# Side-chain substitutions in a nanobody against a HIT domain protein

The target is a HIT domain-containing protein from the Patescibacteria group.

Target sequence: MENCIFCKIVKNQVHSLRVYEDEETIAFMELSPSAPGHVMVISKKHGKSIFDYEGKDLGVLMDTVSKVAKKQEKALNSDSITIGINHLEKKGVPHLHIHLIPRWENDKGGIIQSIVKNIPRQSREEIAEKIKKA

Starting nanobody, numbered sequentially along the chain: EVQLLESGGGEVQPGGSLRLSCAASGFTVSSYHVSWYRQAPGKQREWVSVIEPSGVTDYAESVKGRFTISRDNAKNTLYLQMSSLRAEDTAVYYCARERKLFPTYIAESWGQGTLVTVKP

The two are predicted to dock like this:
Amino acid sequence: MENCIFCKIVKNQVHSLRVYEDEETIAFMELSPSAPGHVMVISKKHGKSIFDYEGKDLGVLMDTVSKVAKKQEKALNSDSITIGINHLEKKGVPHLHIHLIPRWENDKGGIIQSIVKNIPRQSREEIAEKIKKA
Amino acid sequence: EVQLLESGGGEVQPGGSLRLSCAASGFTVSSYHVSWYRQAPGKQREWVSVIEPSGVTDYAESVKGRFTISRDNAKNTLYLQMSSLRAEDTAVYYCARERKLFPTYIAESWGQGTLVTVKP
Repeated sequence: MENCIFCKIVKNQVHSLRVYEDEETIAFMELSPSAPGHVMVISKKHGKSIFDYEGKDLGVLMDTVSKVAKKQEKALNSDSITIGINHLEKKGVPHLHIHLIPRWENDKGGIIQSIVKNIPRQSREEIAEKIKKA
Repeated sequence: EVQLLESGGGEVQPGGSLRLSCAASGFTVSSYHVSWYRQAPGKQREWVSVIEPSGVTDYAESVKGRFTISRDNAKNTLYLQMSSLRAEDTAVYYCARERKLFPTYIAESWGQGTLVTVKP
């Protein structure tokens, strides 16, 4: 994709600090990290979200996520890793990227379920039925 | 006015060496990410190497171990020492000053380029 900055990184048209690369995927350092060792993992194939990839491609991507997470843990001695996708975000690069953020007990961060506080008023059973029938 | 002037290109046999220079004016090379790029005939321009203000360097995998980027702050000059040259290194080589453009750095100012030809 000509207008995608991550595709330019894949094609080596702009520099990235790469920590892993194979034929299908690349991992590189986040420029404005949330924590030491904050990395992004992307597919070399362009897609805006998980909806744009076949299952095999998603599997390859997650295999790389596993490999990179192990490297981060060994290199940094972090307590855990937050792994996440901002699915269909309005602001950000429109090329699927998975954040791998090393964590320490005293890093002042929270867990994924803490980033949203929109407590439901509908019953869980009603919402579950809507999702099943979608 | 920012200016970058590359020199040192020429013809060389496979396995040979060349040193490229980039004389900079209008900015201090040690204050910016400064880079080498290259463009082979019929190909898109590609990144080769960078040196950061801190002195940290990085290289494209295709040139790692063969090319060395450096700078001389007193002369305000960027260098690329190329060794073990191969036919695929034939290209016009450009130096560039980078600007931070989230989520990466991009080249914003370029020199005119210097031609390196590695004979078959």

All the structures and binding outcomes here come from computation, and none has been measured.

Round 1. Changing the nanobody's valine 56 to phenylalanine, in CDR2, is predicted to improve binding greatly. Valine makes no steady contact with the target, whereas the new ring rests against target Leu17. The larger hydrophobic side chain probably spans a gap that valine cannot. This variant becomes the running best.

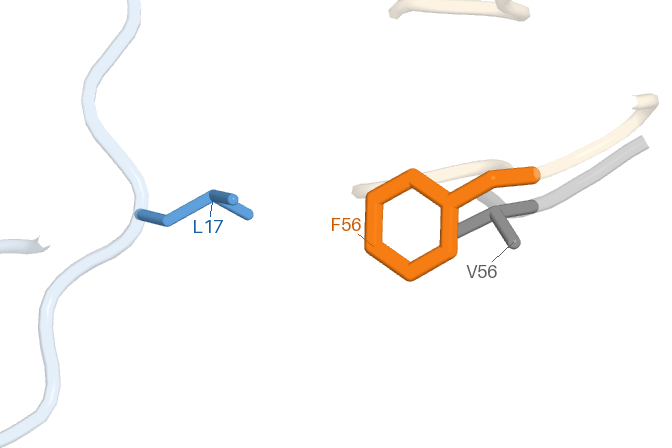
Valine 56 to phenylalanine beside target Leu17, with the old side chain in gray, the new one in orange and the target in blue. Dashes in these pictures mark polar contacts in a single prediction; the description keeps to bonds found in a majority of the models.

Round 2. Swapping the binder's phenylalanine 56 to arginine ranks far worse than the running best. The contact with target Leu17 disappears, and arginine finds no lasting partner. It has plenty of length, so the likely problem is a charged tip that suits leucine poorly. Phe56 stays.

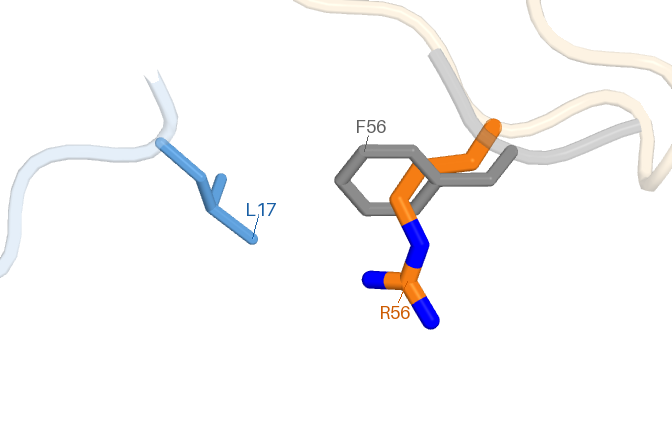
Phenylalanine 56 to arginine, shown with target Leu17.

Round 3. Taking phenylalanine 56 to lysine is predicted to impair binding severely. Lysine also fails to engage target Leu17, and binder Phe102 loses its contact with target Ser32. Both flexible, positively charged replacements point to a preference for a broad nonpolar surface here, and the running best is unchanged.

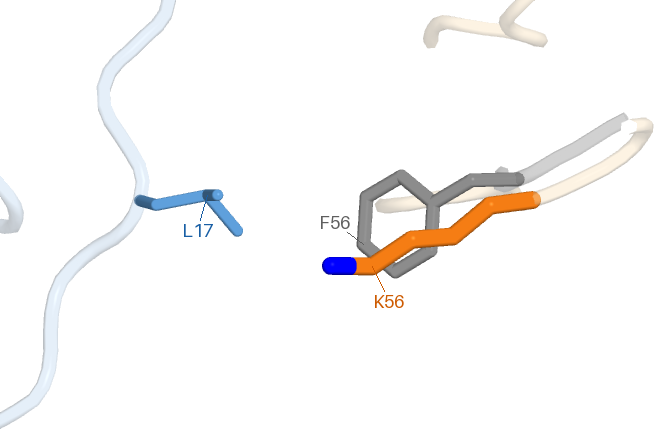
Phenylalanine 56 to lysine, shown with target Leu17.

Round 4. Elsewhere in CDR2, glutamate 52 to phenylalanine ranks better. Glutamate has no consistent target partner, but phenylalanine lies against target His15, and the binder's framework residue Trp47 picks up packing against target Asn12. The ring joins binder Val50 and Asp58 around His15, plausibly enclosing it more fully. Phe52 is carried forward alongside Phe56.

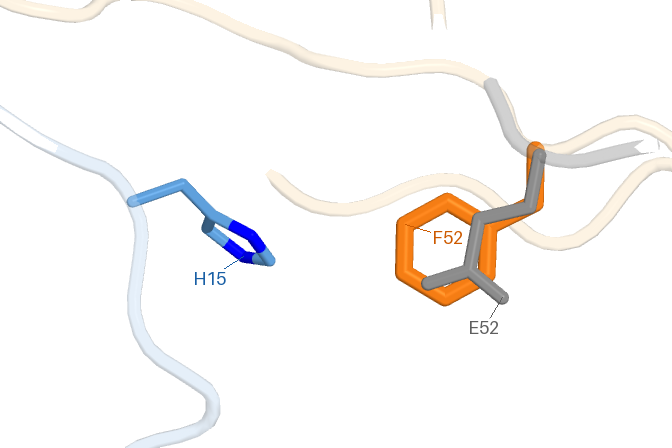
Glutamate 52 to phenylalanine, next to target His15.

Round 5. In CDR3, tyrosine 105 to valine is predicted to impair binding. Both side chains touch target Leu31, but two nearby interactions vanish: binder Phe102 leaves target Ser32, and binder Thr104 loses its hydrogen bond to the backbone of target His15. The bulkier tyrosine may help hold the loop in place, and it is retained.

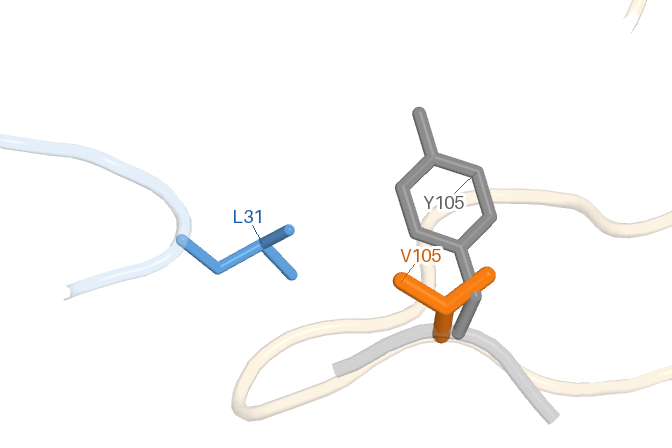
Tyrosine 105 to valine, with target Leu31.

Round 6. The CDR3 substitution proline 103 to alanine ranks worse. Proline nestles against target Ile5, Phe6 and Val93, while alanine reaches only Phe6. Binder Phe102 also loses target Ser32. New contacts appear, with binder Lys100 hydrogen-bonding to target Ser32 and binder Ile106 meeting target Val14, but they apparently cannot replace proline's hydrophobic fit or its stiffening of the loop. Pro103 stays.

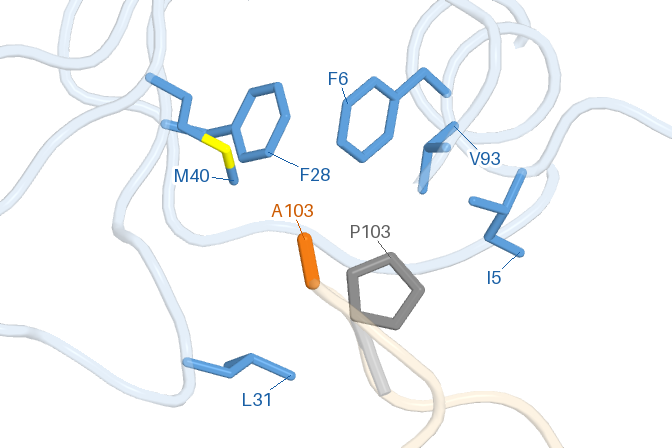
Proline 103 to alanine, among target residues including Ile5, Phe6 and Val93.

Round 7. With tyrosine 105 changed to arginine, the nanobody ranks far worse. Tyrosine lies against target Leu31, but the variant cannot be placed reliably on the target, so its contacts are unknown. Together with the valine result, this suggests that the position favors a large, uncharged ring. The substitution is dropped.

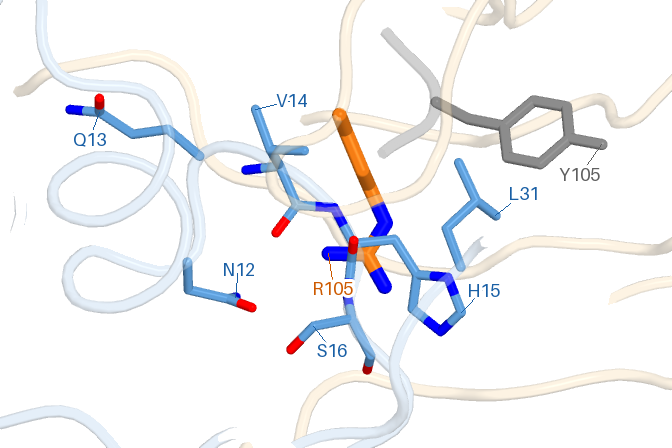
Tyrosine 105 to arginine, laid onto the earlier design's pose, with target Asn12 through Ser16 and Leu31.

Round 8. Two substitutions, aspartate 58 to threonine in CDR2 and phenylalanine 102 to isoleucine in CDR3, are together predicted to impair binding sharply. In the running best, Asp58 touches and hydrogen-bonds to target His15, while Phe102 meets target Ser32. The variant has no dependable modelled position, and the loss cannot be assigned to either change alone. Neither is kept.

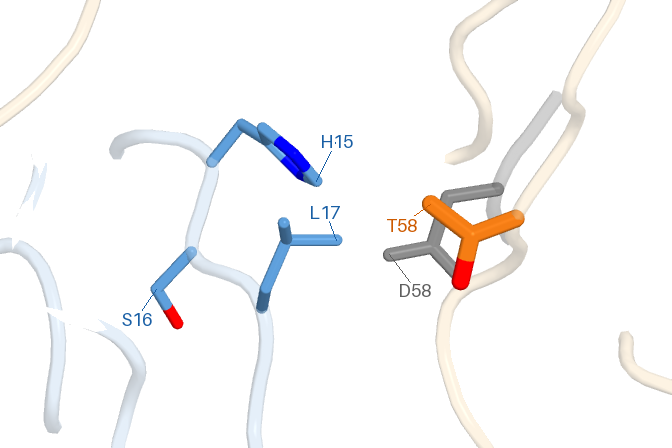
Aspartate 58 to threonine, with target His15, Ser16 and Leu17.

Round 9. Changing the binder's phenylalanine 102 to histidine leaves predicted binding about the same. The contact with target Ser32 gives way to a hydrogen bond with target Glu30 and packing against target Leu31, while binder Trp47 loses its packing against target Asn12. These gains and losses may roughly cancel. The running best keeps Phe102.

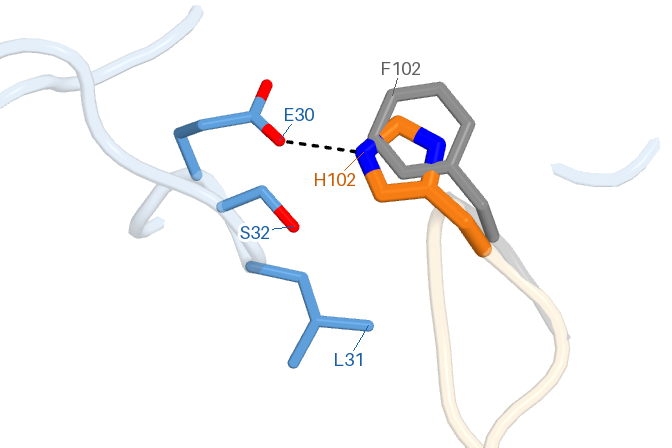
Phenylalanine 102 to histidine, near target Glu30, Leu31 and Ser32.

Round 10. Pairing lysine 100 to glutamate with tyrosine 105 to methionine, both in CDR3, ranks worse. Both positions touch target Leu31 before and after, so the contacts do not explain the result. The reversed charge, the missing ring or both could be responsible. Lys100 and Tyr105 remain.

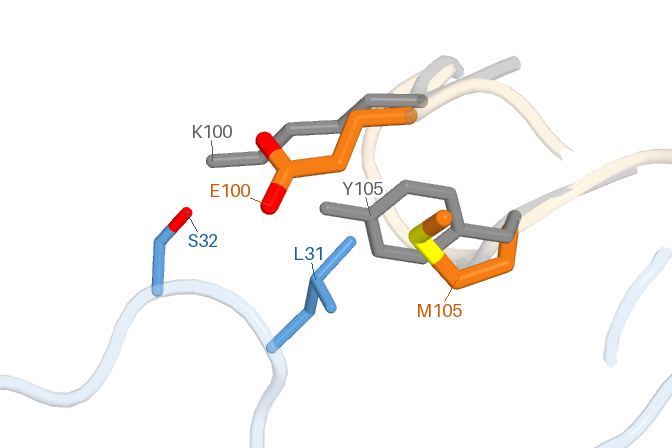
Lysine 100 to glutamate and tyrosine 105 to methionine, with target Leu31 and Ser32.

Round 11. In CDR2, valine 50 to leucine together with aspartate 58 to histidine is predicted to impair binding heavily. Both original residues contact target His15, and the variant's placement is too uncertain to say what their replacements do. Two larger side chains might crowd that histidine, though their effects cannot be separated. The pair is discarded.

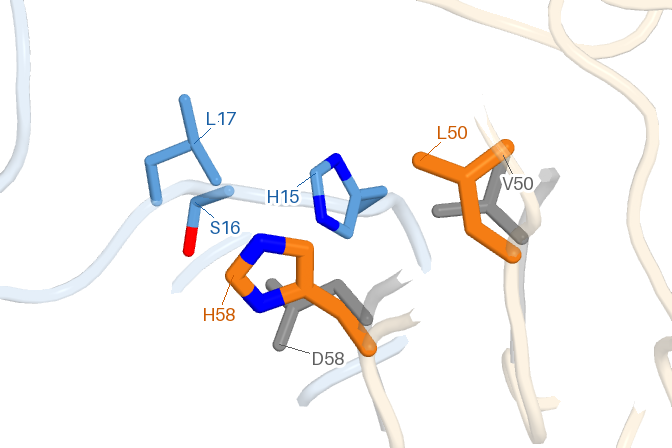
Valine 50 to leucine and aspartate 58 to histidine, with target His15, Ser16 and Leu17.

Round 12. On its own, the binder substitution aspartate 58 to glutamate ranks far worse. No trustworthy arrangement of the complex emerges, even though glutamate keeps the charge and adds just one methylene group. Aspartate's hydrogen bond to target His15 may depend on exact reach and geometry, which would also fit the paired variants carrying threonine or histidine here. Asp58 stays.

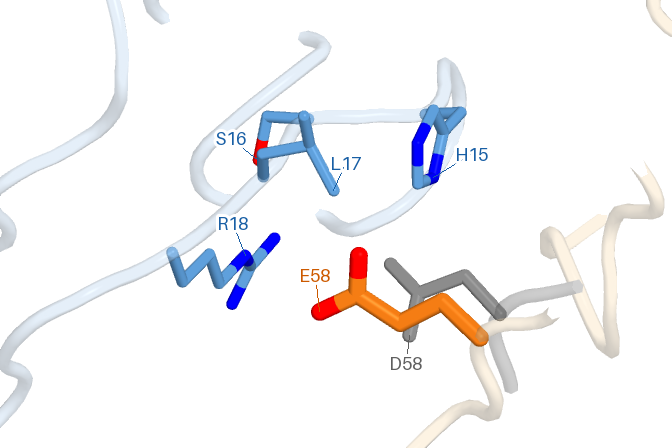
Aspartate 58 to glutamate, alongside target His15 through Arg18.

Round 13. Turning the binder's phenylalanine 52 to histidine is predicted to impair binding greatly. Histidine makes no stable contact where phenylalanine met target His15, and binder Val50 loses its hold on that residue too. Since neither glutamate nor histidine engages the target from here, the ring's nonpolar character probably matters. Phe52 is retained.

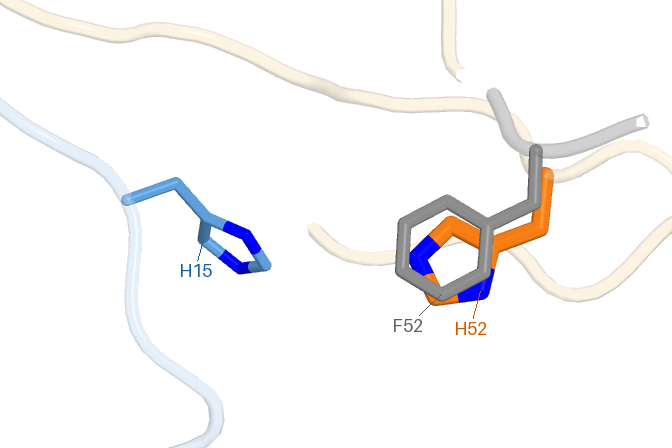
Phenylalanine 52 to histidine, next to target His15.

Round 14. Back in CDR3, threonine 104 to phenylalanine ranks far worse. Threonine touches target Ile5 and hydrogen-bonds to the backbone of target His15. Phenylalanine gives up that bond and spreads across target Ile5, Phe6, Ile9 and Phe28, while binder Pro103 loses Ile5 and Phe6. The ring seems to win its contacts by displacing its neighbor, and it is not kept.

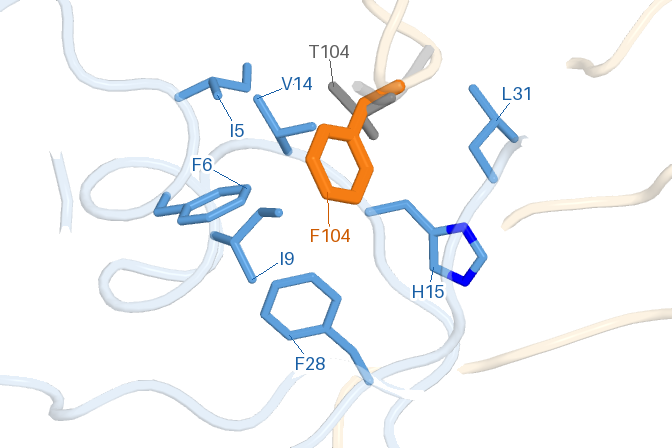
Threonine 104 to phenylalanine, among target residues including Ile5, Phe6, Ile9, His15 and Phe28.

Round 15. Combining phenylalanine 56 to tyrosine with threonine 104 to alanine is predicted to improve binding. Binder Tyr56 preserves the contact with target Leu17. Binder Ala104 still touches target Ile5 but lacks the hydrogen bond to target His15, and binder Ile106 now meets target Val14. A smaller residue may let CDR3 settle differently, but neither substitution is tested alone, so neither can take the credit. Both enter the running best.

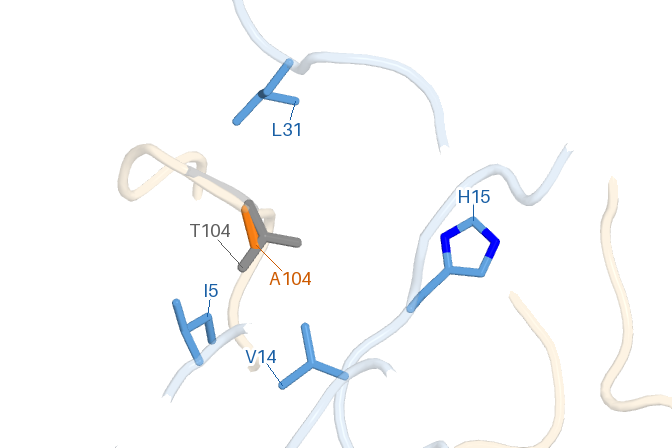
Threonine 104 to alanine, with target Ile5, Val14, His15 and Leu31.

The best design overall is the one from round 15, which ranks far better than the start and has a confidently predicted interface. Its net changes are glutamate 52 to phenylalanine, valine 56 to tyrosine and threonine 104 to alanine.

Final sequence: EVQLLESGGGEVQPGGSLRLSCAASGFTVSSYHVSWYRQAPGKQREWVSVIFPSGYTDYAESVKGRFTISRDNAKNTLYLQMSSLRAEDTAVYYCARERKLFPAYIAESWGQGTLVTVKP

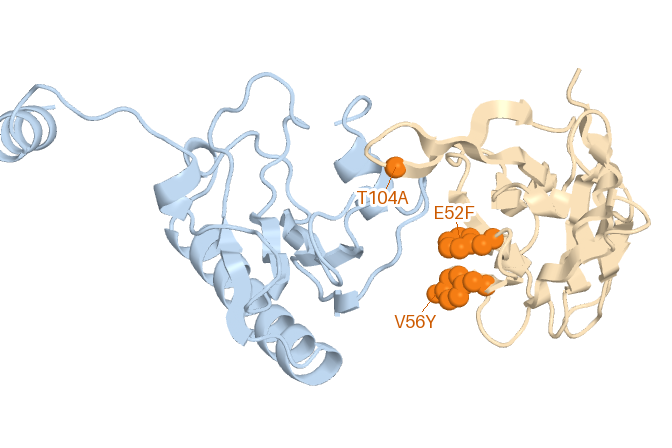
The whole final complex, with the target in pale blue, the binder in pale orange and the side chains that differ from the start as orange spheres.

Against this target, the predictions favor a CDR2 that fits closely around the loop bearing His15 and Leu17. Binder Val50, a nonpolar ring at 52 and a short, hydrogen-bonding aspartate at 58 gather around target His15, while phenylalanine or tyrosine at 56 covers target Leu17. The framework adds hydrogen bonds from Gln44 to target Gln13 and from Trp47 to target Asn12, although neither position is varied.

In CDR3, the predictions favor proline at 103 against target Ile5, Phe6 and Val93, with a small neighbor at 104 and Ile106 beside target Val14. Binder Lys100, Phe102 and Tyr105 share target Leu31. Tyrosine is the preferred residue among those tried at 105, while 102 accepts histidine about as well as phenylalanine.

The changes to avoid, by the same predictions, are positive charge at binder positions 56 or 105, polar residues at 52, trimming Pro103 or Tyr105, a bulky ring at 104 and even a conservative replacement of Asp58. A substitution that adds contacts can still rank worse, so check what its neighbors lose.